# Mutating a nanobody against a helical site on an Oscillibacter protein

A histidine on one of the target's helices was the meeting point for the starting nanobody's N-terminus and two of its binding loops, CDR1 and CDR3. The target was a permease prefix domain 1-containing protein from Oscillibacter valericigenes, possibly a single domain of it.

Target sequence: MTRGEYIREVSASLKRLTKREREAIRRELDGHMEDHMESLRELGYDEELAEERTIAAMGDPEEVGRELNKQYPFR

Starting nanobody sequence: QVQLVESGGSLVQPGGSLRLSCAASGRIRLINSFGWFRQAPGKEREFVAAINWRTGDTNYADSAKGRFTLSRDNTKNTVYLQMNSLKPDDTAVYYCAASLSPHLPPDAWFYVYWGQGTQVTVSS

The two are predicted to dock like this:
């Protein structure tokens, strides 16, 4: 799974968010993933392993999306 | 994007108690788990406990069960670790860490952000 695929799977669970809200979540997710990948690169991980580990550290995309969706009620 | 600041580390006698605090700031909207880890000199960083910020659910390492209690204050974006019945083996630098995962992961590599640490020393 790539970073892009992960973000798309999280976004698929954000059914009650507007387009603007989804874009904000996508940017925040991407920022957190880049922060983690930078840390792993500094430890000597190659790009492919750093991405794999970063995605694993973010958690299950469906569960992450469901938890985020709960912060946006009545939609 | 996230800053974590620990406080409360001190010198205490065996059997004593101590409360650590971790104040979180920055882009914390997507953070779901806060964990405490510790590292004694010459040892690997080890998991102590984690709390789900939204549900209050907790996960404790075996060494912490029955002695340490996690809690949170939503109004201050702060997590607390109450440590009772402290032993010399609890001597370490204690680190607060944050993860997007809601599953209270016990492995350090699940945690994206880390504090600078606070020293706890248990000695007579």

Residues were numbered sequentially along each chain, not by an antibody scheme, which made that histidine His32. All structures and binding effects here were computed, and none was measured in a laboratory. Each round placed one mutation in the template, the best design up to that point.

## Round 1: Leu30Ile

The predicted affinity conferred by Leu30Ile, in CDR1, trailed that of the template. Leucine had rested against the target's Glu28, Leu29, His32 and Leu68, whereas the isoleucine variant could not be placed reliably. Branching closer to the backbone may have suited this patch less well, though no dependable structure showed it. Leu30 stayed.

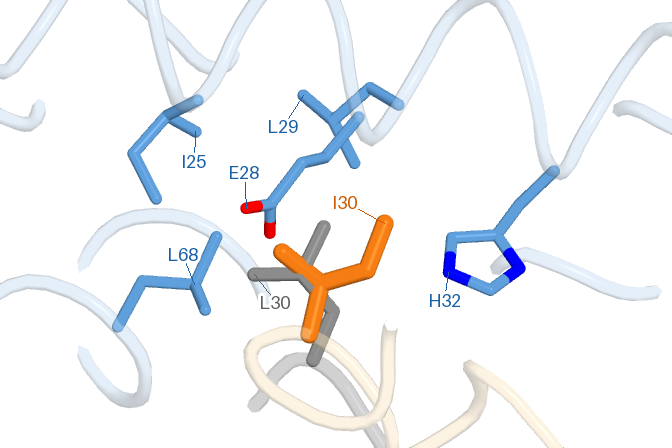
Leu30Ile, with the old side chain in gray, the new one in orange, and target residues Ile25, Glu28, Leu29, His32 and Leu68 in blue. Here and below, any dashes link polar atoms that lie close in one sampled model; some don't hold up in repeat predictions, and the text doesn't count them.

## Round 2: Tyr113Asp

With Tyr113Asp, in CDR3, the binder's modelled hold on the target loosened greatly. Tyrosine had lain against the target's His32 and Asp35 and hydrogen-bonded to both. No trustworthy arrangement emerged for the variant, but losing the ring and bringing a negative charge near Asp35 were both plausible costs. The mutation was dropped.

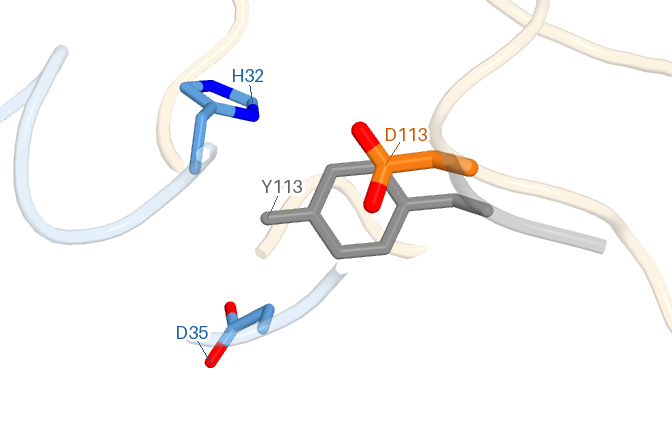
Tyr113Asp beside the target's His32 and Asp35.

## Round 3: Phe110Ala

When the binder carried Phe110Ala, in CDR3, its predicted affinity rose. Phenylalanine had leaned on the target's Ala56 and Ala57, while alanine only grazed His36 and Ala57. Elsewhere, binder Ser101 gained a hydrogen bond to the backbone of target Ala57, and binder Val112 reached target Asp35. Removing the ring may have let the rest of the loop settle better. This design became the template.

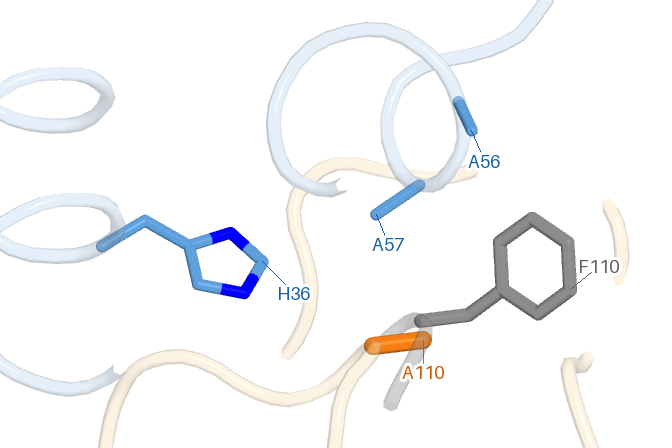
Phe110Ala with target residues His36, Ala56 and Ala57.

## Round 4: Leu30Phe

The binder was modified through Leu30Phe, and its computed affinity fell. The ring met the same target residues as leucine did in this template, Ile25, Glu28, Leu29, His32 and Leu68, and binder Arg27 added a contact with Glu28. These contacts did not explain the decline, though a broad, rigid ring may have fitted less comfortably. Leucine was retained.

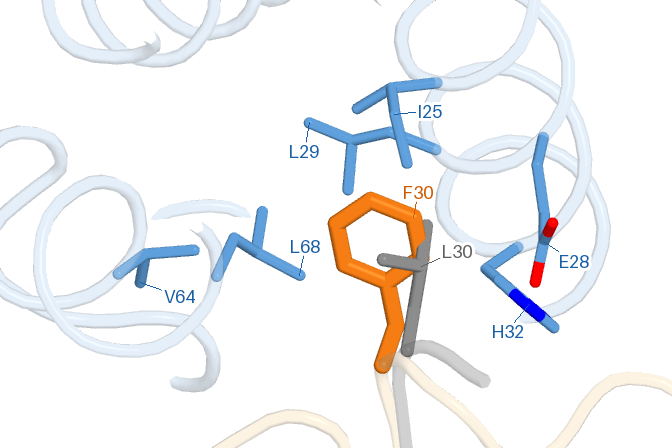
Leu30Phe among the target's Ile25, Glu28, Leu29, His32, Val64 and Leu68.

## Round 5: Arg29Leu

The affinity predicted for Arg29Leu, in CDR1, fell short of the template's. Arginine had lain along the target's Ile25 and Glu28 and formed a salt bridge with the latter. Leucine, shorter and uncharged, merely brushed those residues, Gln71 and Tyr72. It seemed to give up the charge pair without finding a firm contact in exchange, and it was not kept.

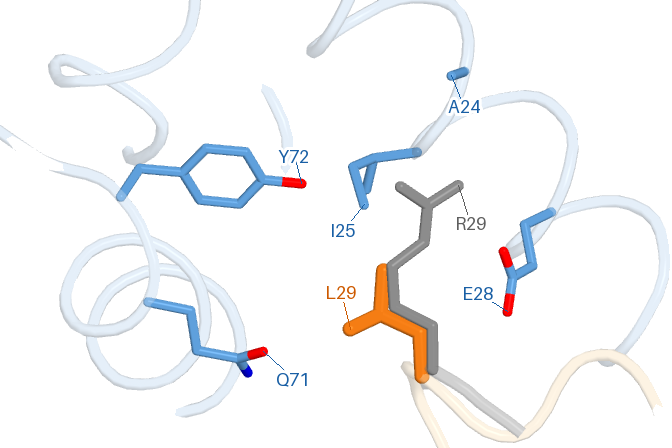
Arg29Leu near target residues Ile25, Glu28, Gln71 and Tyr72.

## Round 6: Leu30His

With Leu30His, the binder's predicted grip weakened sharply. Histidine kept all of leucine's neighbours and added a hydrogen bond to target Glu28. However, binder Arg29 lost contact with target Ile25, and binder Ser101 lost its bond to the target's Ala57 backbone. The new bond probably could not repay placing a polar ring among the target's Ile25, Leu29 and Leu68. The template stood.

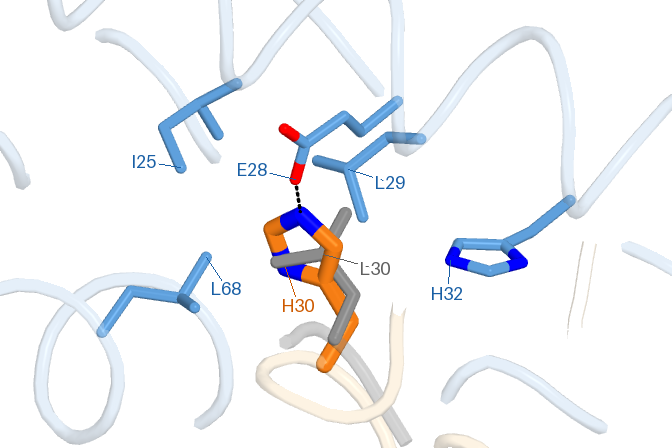
Leu30His amid the target's Ile25, Glu28, Leu29, His32 and Leu68.

## Round 7: Ala110Trp

Once the binder carried Ala110Trp, its expected affinity dropped. Where alanine had made only glancing contact, tryptophan lay on the target's Ala56 and Ala57, as the original phenylalanine had. The hydrogen bond from binder Ser101 to the Ala57 backbone disappeared. Its absence with either aromatic residue suggested that bulk here interfered with the seating of the loop. Ala110 remained.

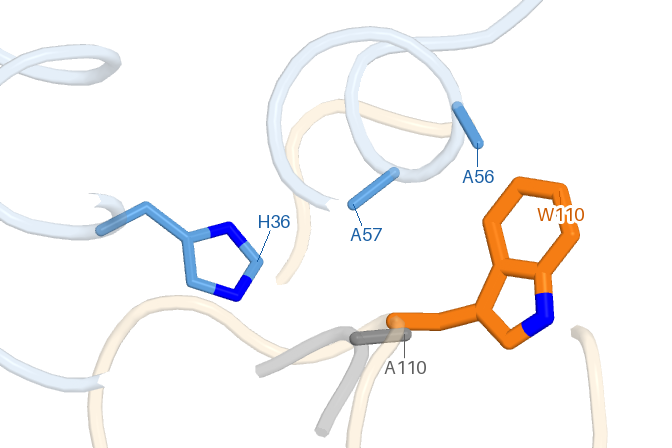
Ala110Trp next to target residues His36, Ala56 and Ala57.

## Round 8: Leu100Ile

CDR3 was altered through Leu100Ile, and the binder's predicted affinity declined. Both isomers touched the target's His32 and Met58, and binder Arg27 picked up a contact with target Glu28, so the contacts left the loss unexplained. Isoleucine's branch next to the backbone may have crowded the loop. The mutation was set aside.

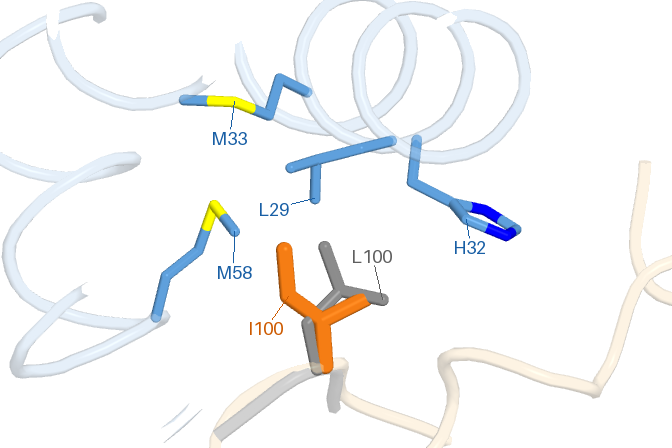
Leu100Ile with the target's Leu29, His32, Met33 and Met58.

## Round 9: Val112Ala

The computed affinity conferred by Val112Ala, in CDR3, exceeded that of the template. Valine had pressed against the target's Asp35 and His36, and alanine kept only His36. No new contact accounted for the gain. Trimming the side chain perhaps eased crowding or left the charged Asp35 more open to water. Ala112 joined Ala110 in the template.

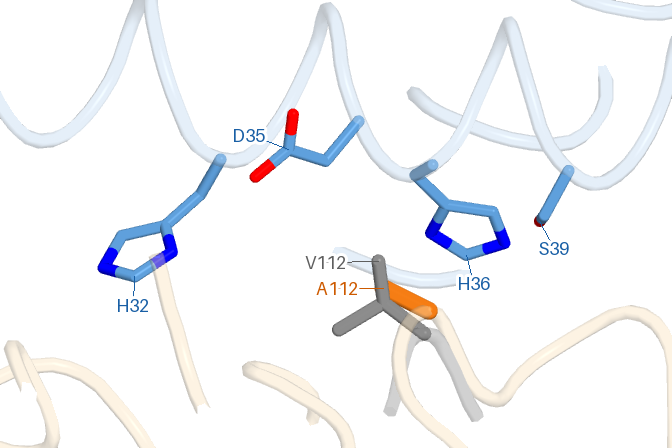
Val112Ala alongside target residues His32, Asp35, His36 and Ser39.

## Round 10: Ser101Asn

With Ser101Asn, in CDR3, the modelled hold on the target was essentially unchanged. Asparagine preserved serine's hydrogen bond to the backbone of target Ala57 and also nestled against that residue, while binder His103 gained contact with target Glu63. Either small polar residue appeared to serve, and the extra contacts brought no clear benefit. The template kept serine.

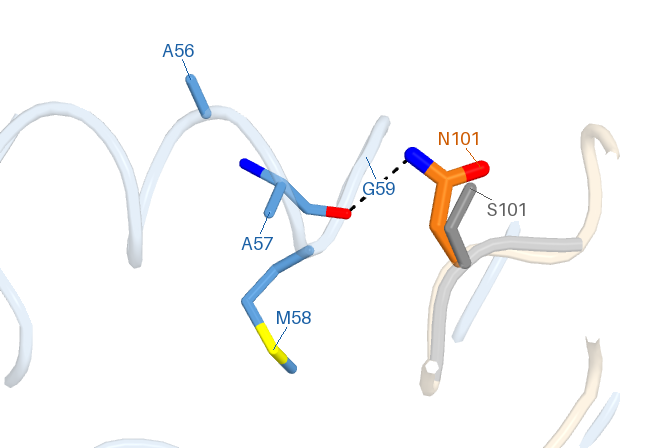
Ser101Asn by the target's Ala56, Ala57, Met58 and Gly59.

## Round 11: Ala112Tyr

When the binder bore Ala112Tyr, its predicted affinity fell steeply. Alanine had contacted just His36 on the target. Tyrosine also reached His32, Met33, Ala57 and Met58 and hydrogen-bonded to the backbone of Thr54, and binder Ala110 came against target Ala57. The added contacts did not explain the result, unless they reflected a large ring wedged into too little room. That reading agreed with alanine's advantage over valine, and Ala112 stayed.

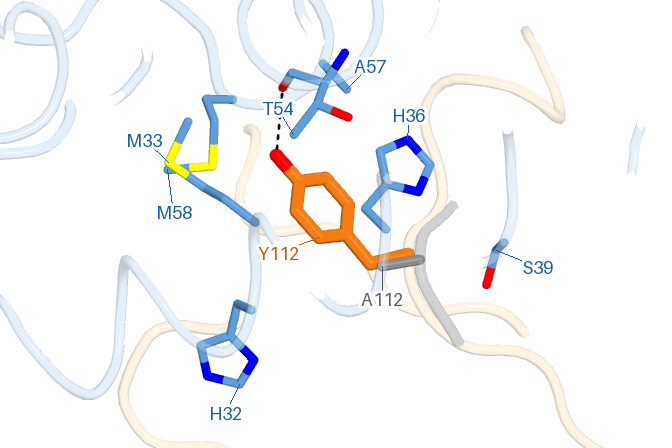
Ala112Tyr among target residues His32, Met33, His36, Thr54, Ala57 and Met58.

## Round 12: Ser101Trp

The binder was changed through Ser101Trp, and its computed affinity went down. Tryptophan rested on target Ala57 but lacked the hydrogen bond to its backbone that both serine and asparagine had made. In this template, a compact polar group apparently suited that stretch of backbone better than a bulky ring. Serine was retained.

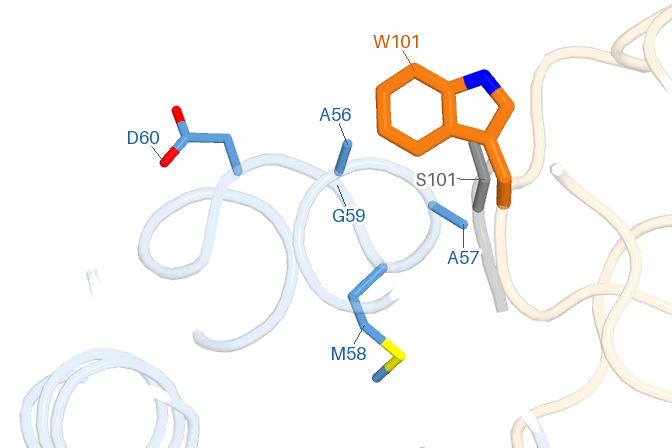
Tryptophan replacing serine in Ser101Trp, beside the target's Ala56 through Asp60.

## Round 13: Leu100Ala

The predicted affinity conferred by Leu100Ala surpassed the template's. Alanine kept leucine's contact with target Met58 but not with His32, and binder Arg29 gained contact with target Leu68. Hydrogen bonds were lost as well, from the binder's Arg27 backbone and Tyr113 to target His32, and from binder Ser101 to the target's Ala57 backbone.

The contacts alone therefore did not account for the gain. Taken with the isoleucine result, it suggested that bulk at position 100 was awkward so close to His32. Ala100 was carried forward with Ala110 and Ala112.

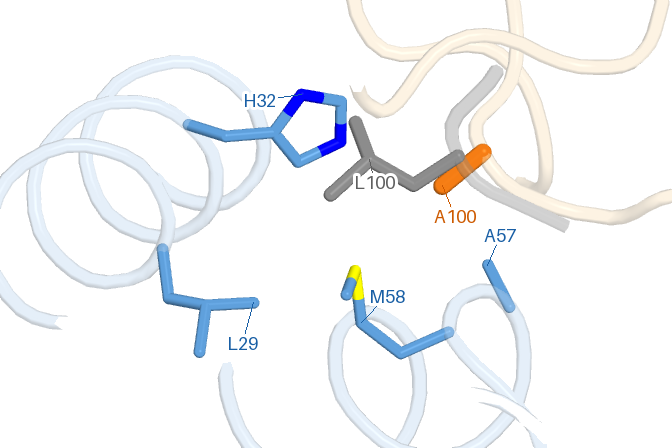
Leu100Ala near target residues Leu29, His32, Ala57 and Met58.

## Round 14: Tyr113Gln

With Tyr113Gln, the binder's predicted hold slackened. Tyrosine had covered the target's His32 and Asp35 and hydrogen-bonded to Asp35. Glutamine bonded to both but lost the close packing. The binder's backbone also gained a bond from Tyr111 to target Ser39 and lost one from Gln1 to target Asp35. Hydrogen bonds alone seemed unable to replace the aromatic surface, and Tyr113 stayed.

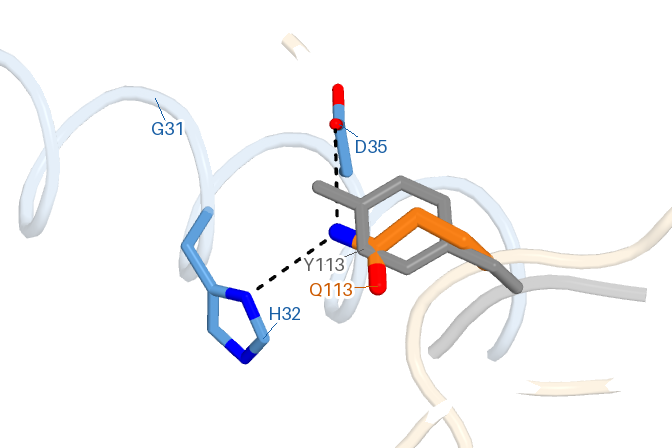
Tyr113Gln with the target's Gly31, His32 and Asp35.

## Round 15: Arg29Leu

When the newer template carried Arg29Leu, its expected affinity held about steady. Arginine had contacted the target's Ile25, Glu28 and Leu68, with a salt bridge to Glu28 and a hydrogen bond to Tyr72. Leucine kept only Leu68, and binder Tyr113 lost contact with target His32. Unlike in round 5, leucine had a firm hydrophobic partner, which may have offset the losses. Arginine remained in the template.

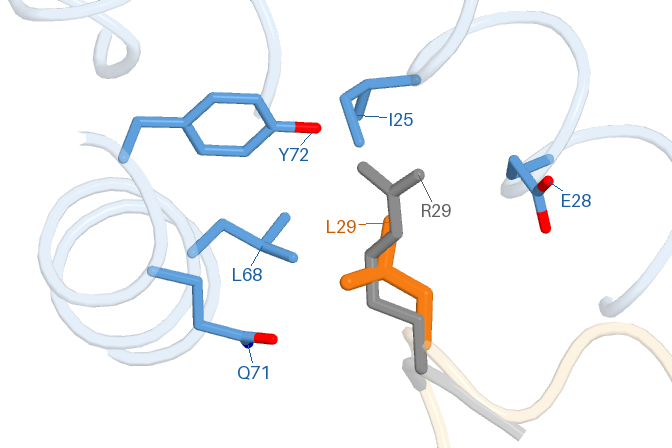
Arg29Leu among target residues Ile25, Glu28, Leu68, Gln71 and Tyr72.

## Round 16: Pro102Val

CDR3 was modified through Pro102Val, and the computed affinity stayed roughly level. Proline had made no lasting contact with the target, whereas valine met its Glu67. New hydrogen bonds ran from the binder's Arg29 backbone to target Gln71 and from binder His103 to target Glu63. These gains may have been balanced by the loss of proline's rigidity. The mutation was not adopted.

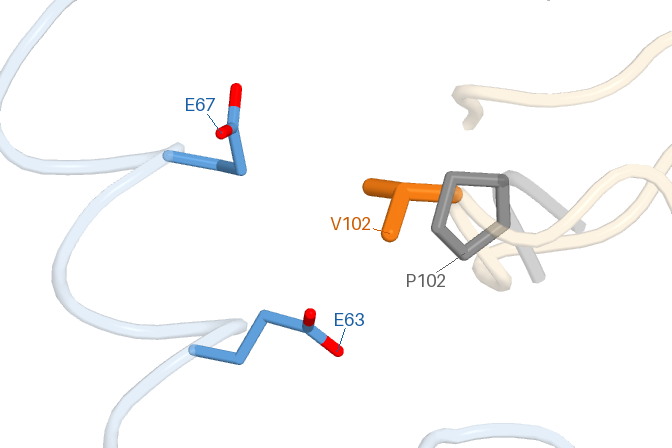
Pro102Val near the target's Glu63 and Glu67.

## Round 17: Tyr111Gly

The predicted affinity conferred by Tyr111Gly, in CDR3, lagged far behind the template's. Tyrosine had only skimmed the target's His36 and Ser39, and glycine did the same while also brushing Leu40. The larger changes lay elsewhere. Binder Trp109 lost its backbone hydrogen bond to target His36 and its contact with Arg53, and binder Arg29 left target Leu68, although the hydrogen bonds lost in round 13 returned.

Tyrosine may have supported the loop shape that positioned Trp109, a role for which flexible glycine would be poorly suited. Tyr111 was kept.

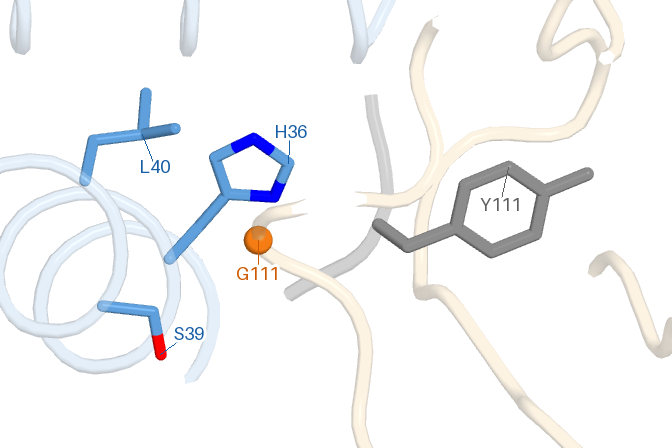
Tyr111Gly beside target residues His36, Ser39 and Leu40.

## Round 18: Tyr113Arg

With Tyr113Arg, the modelled hold on the target loosened. Despite its complementary charge, arginine scarcely met target Asp35, and tyrosine's hydrogen bond there and its contact with His32 were gone. The binder's backbone gained a bond from Ala112 to target Ser39 but lost the one from Gln1 to Asp35. As with aspartate and glutamine, the missing ring was a likely cost. The template was left unchanged.

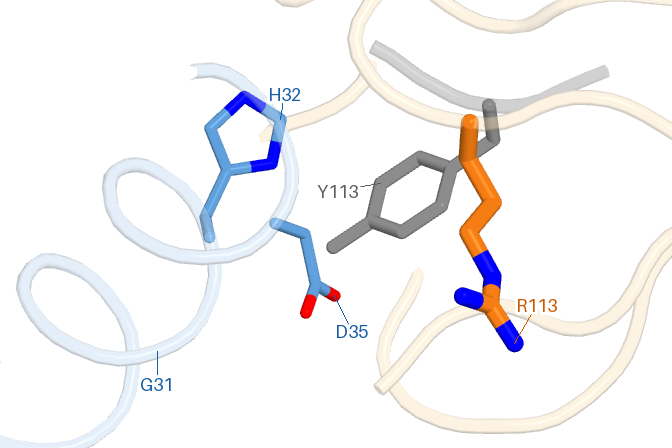
Tyr113Arg next to the target's Gly31, His32 and Asp35.

## The final design and the target's preferences

The best design was the template from round 13, carrying Leu100Ala, Phe110Ala and Val112Ala. It was predicted to bind far better than the starting nanobody, and its interface was modelled with confidence.

Final sequence: QVQLVESGGSLVQPGGSLRLSCAASGRIRLINSFGWFRQAPGKEREFVAAINWRTGDTNYADSAKGRFTLSRDNTKNTVYLQMNSLKPDDTAVYYCAASASPHLPPDAWAYAYWGQGTQVTVSS

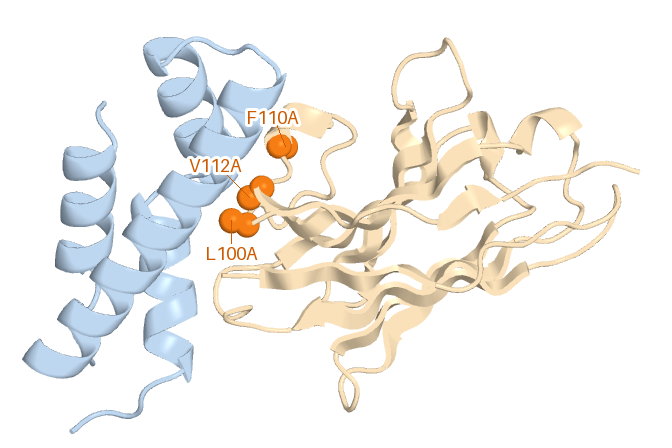
The whole final complex, with the target in pale blue, the binder in pale orange and the side chains changed from the start as orange spheres.

In CDR1, the predictions favored leucine at position 30, set against the target's Glu28, Leu29, His32 and Leu68, over isoleucine, phenylalanine and especially histidine. Binder Arg29, paired with target Glu28 and bonded to Tyr72, was the safer choice, although leucine matched it in the later template.

In CDR3, they favored tyrosine at 113, lying over target His32 and Asp35, and tyrosine rather than glycine at 111, apparently for loop support. Position 101 was suited by a small polar residue beside the target's Ala57 backbone. Binder Trp109, against target Tyr45, Arg53 and Ala56, also carried the interface, as did binder Gln1 and Arg27, but none of these was mutated.

Above all, the predictions favored alanine at binder positions 100, 110 and 112, near the target's His36, Ala57 and Met58. They argued against larger side chains there, even ones that added contacts, and against an acidic residue facing target Asp35.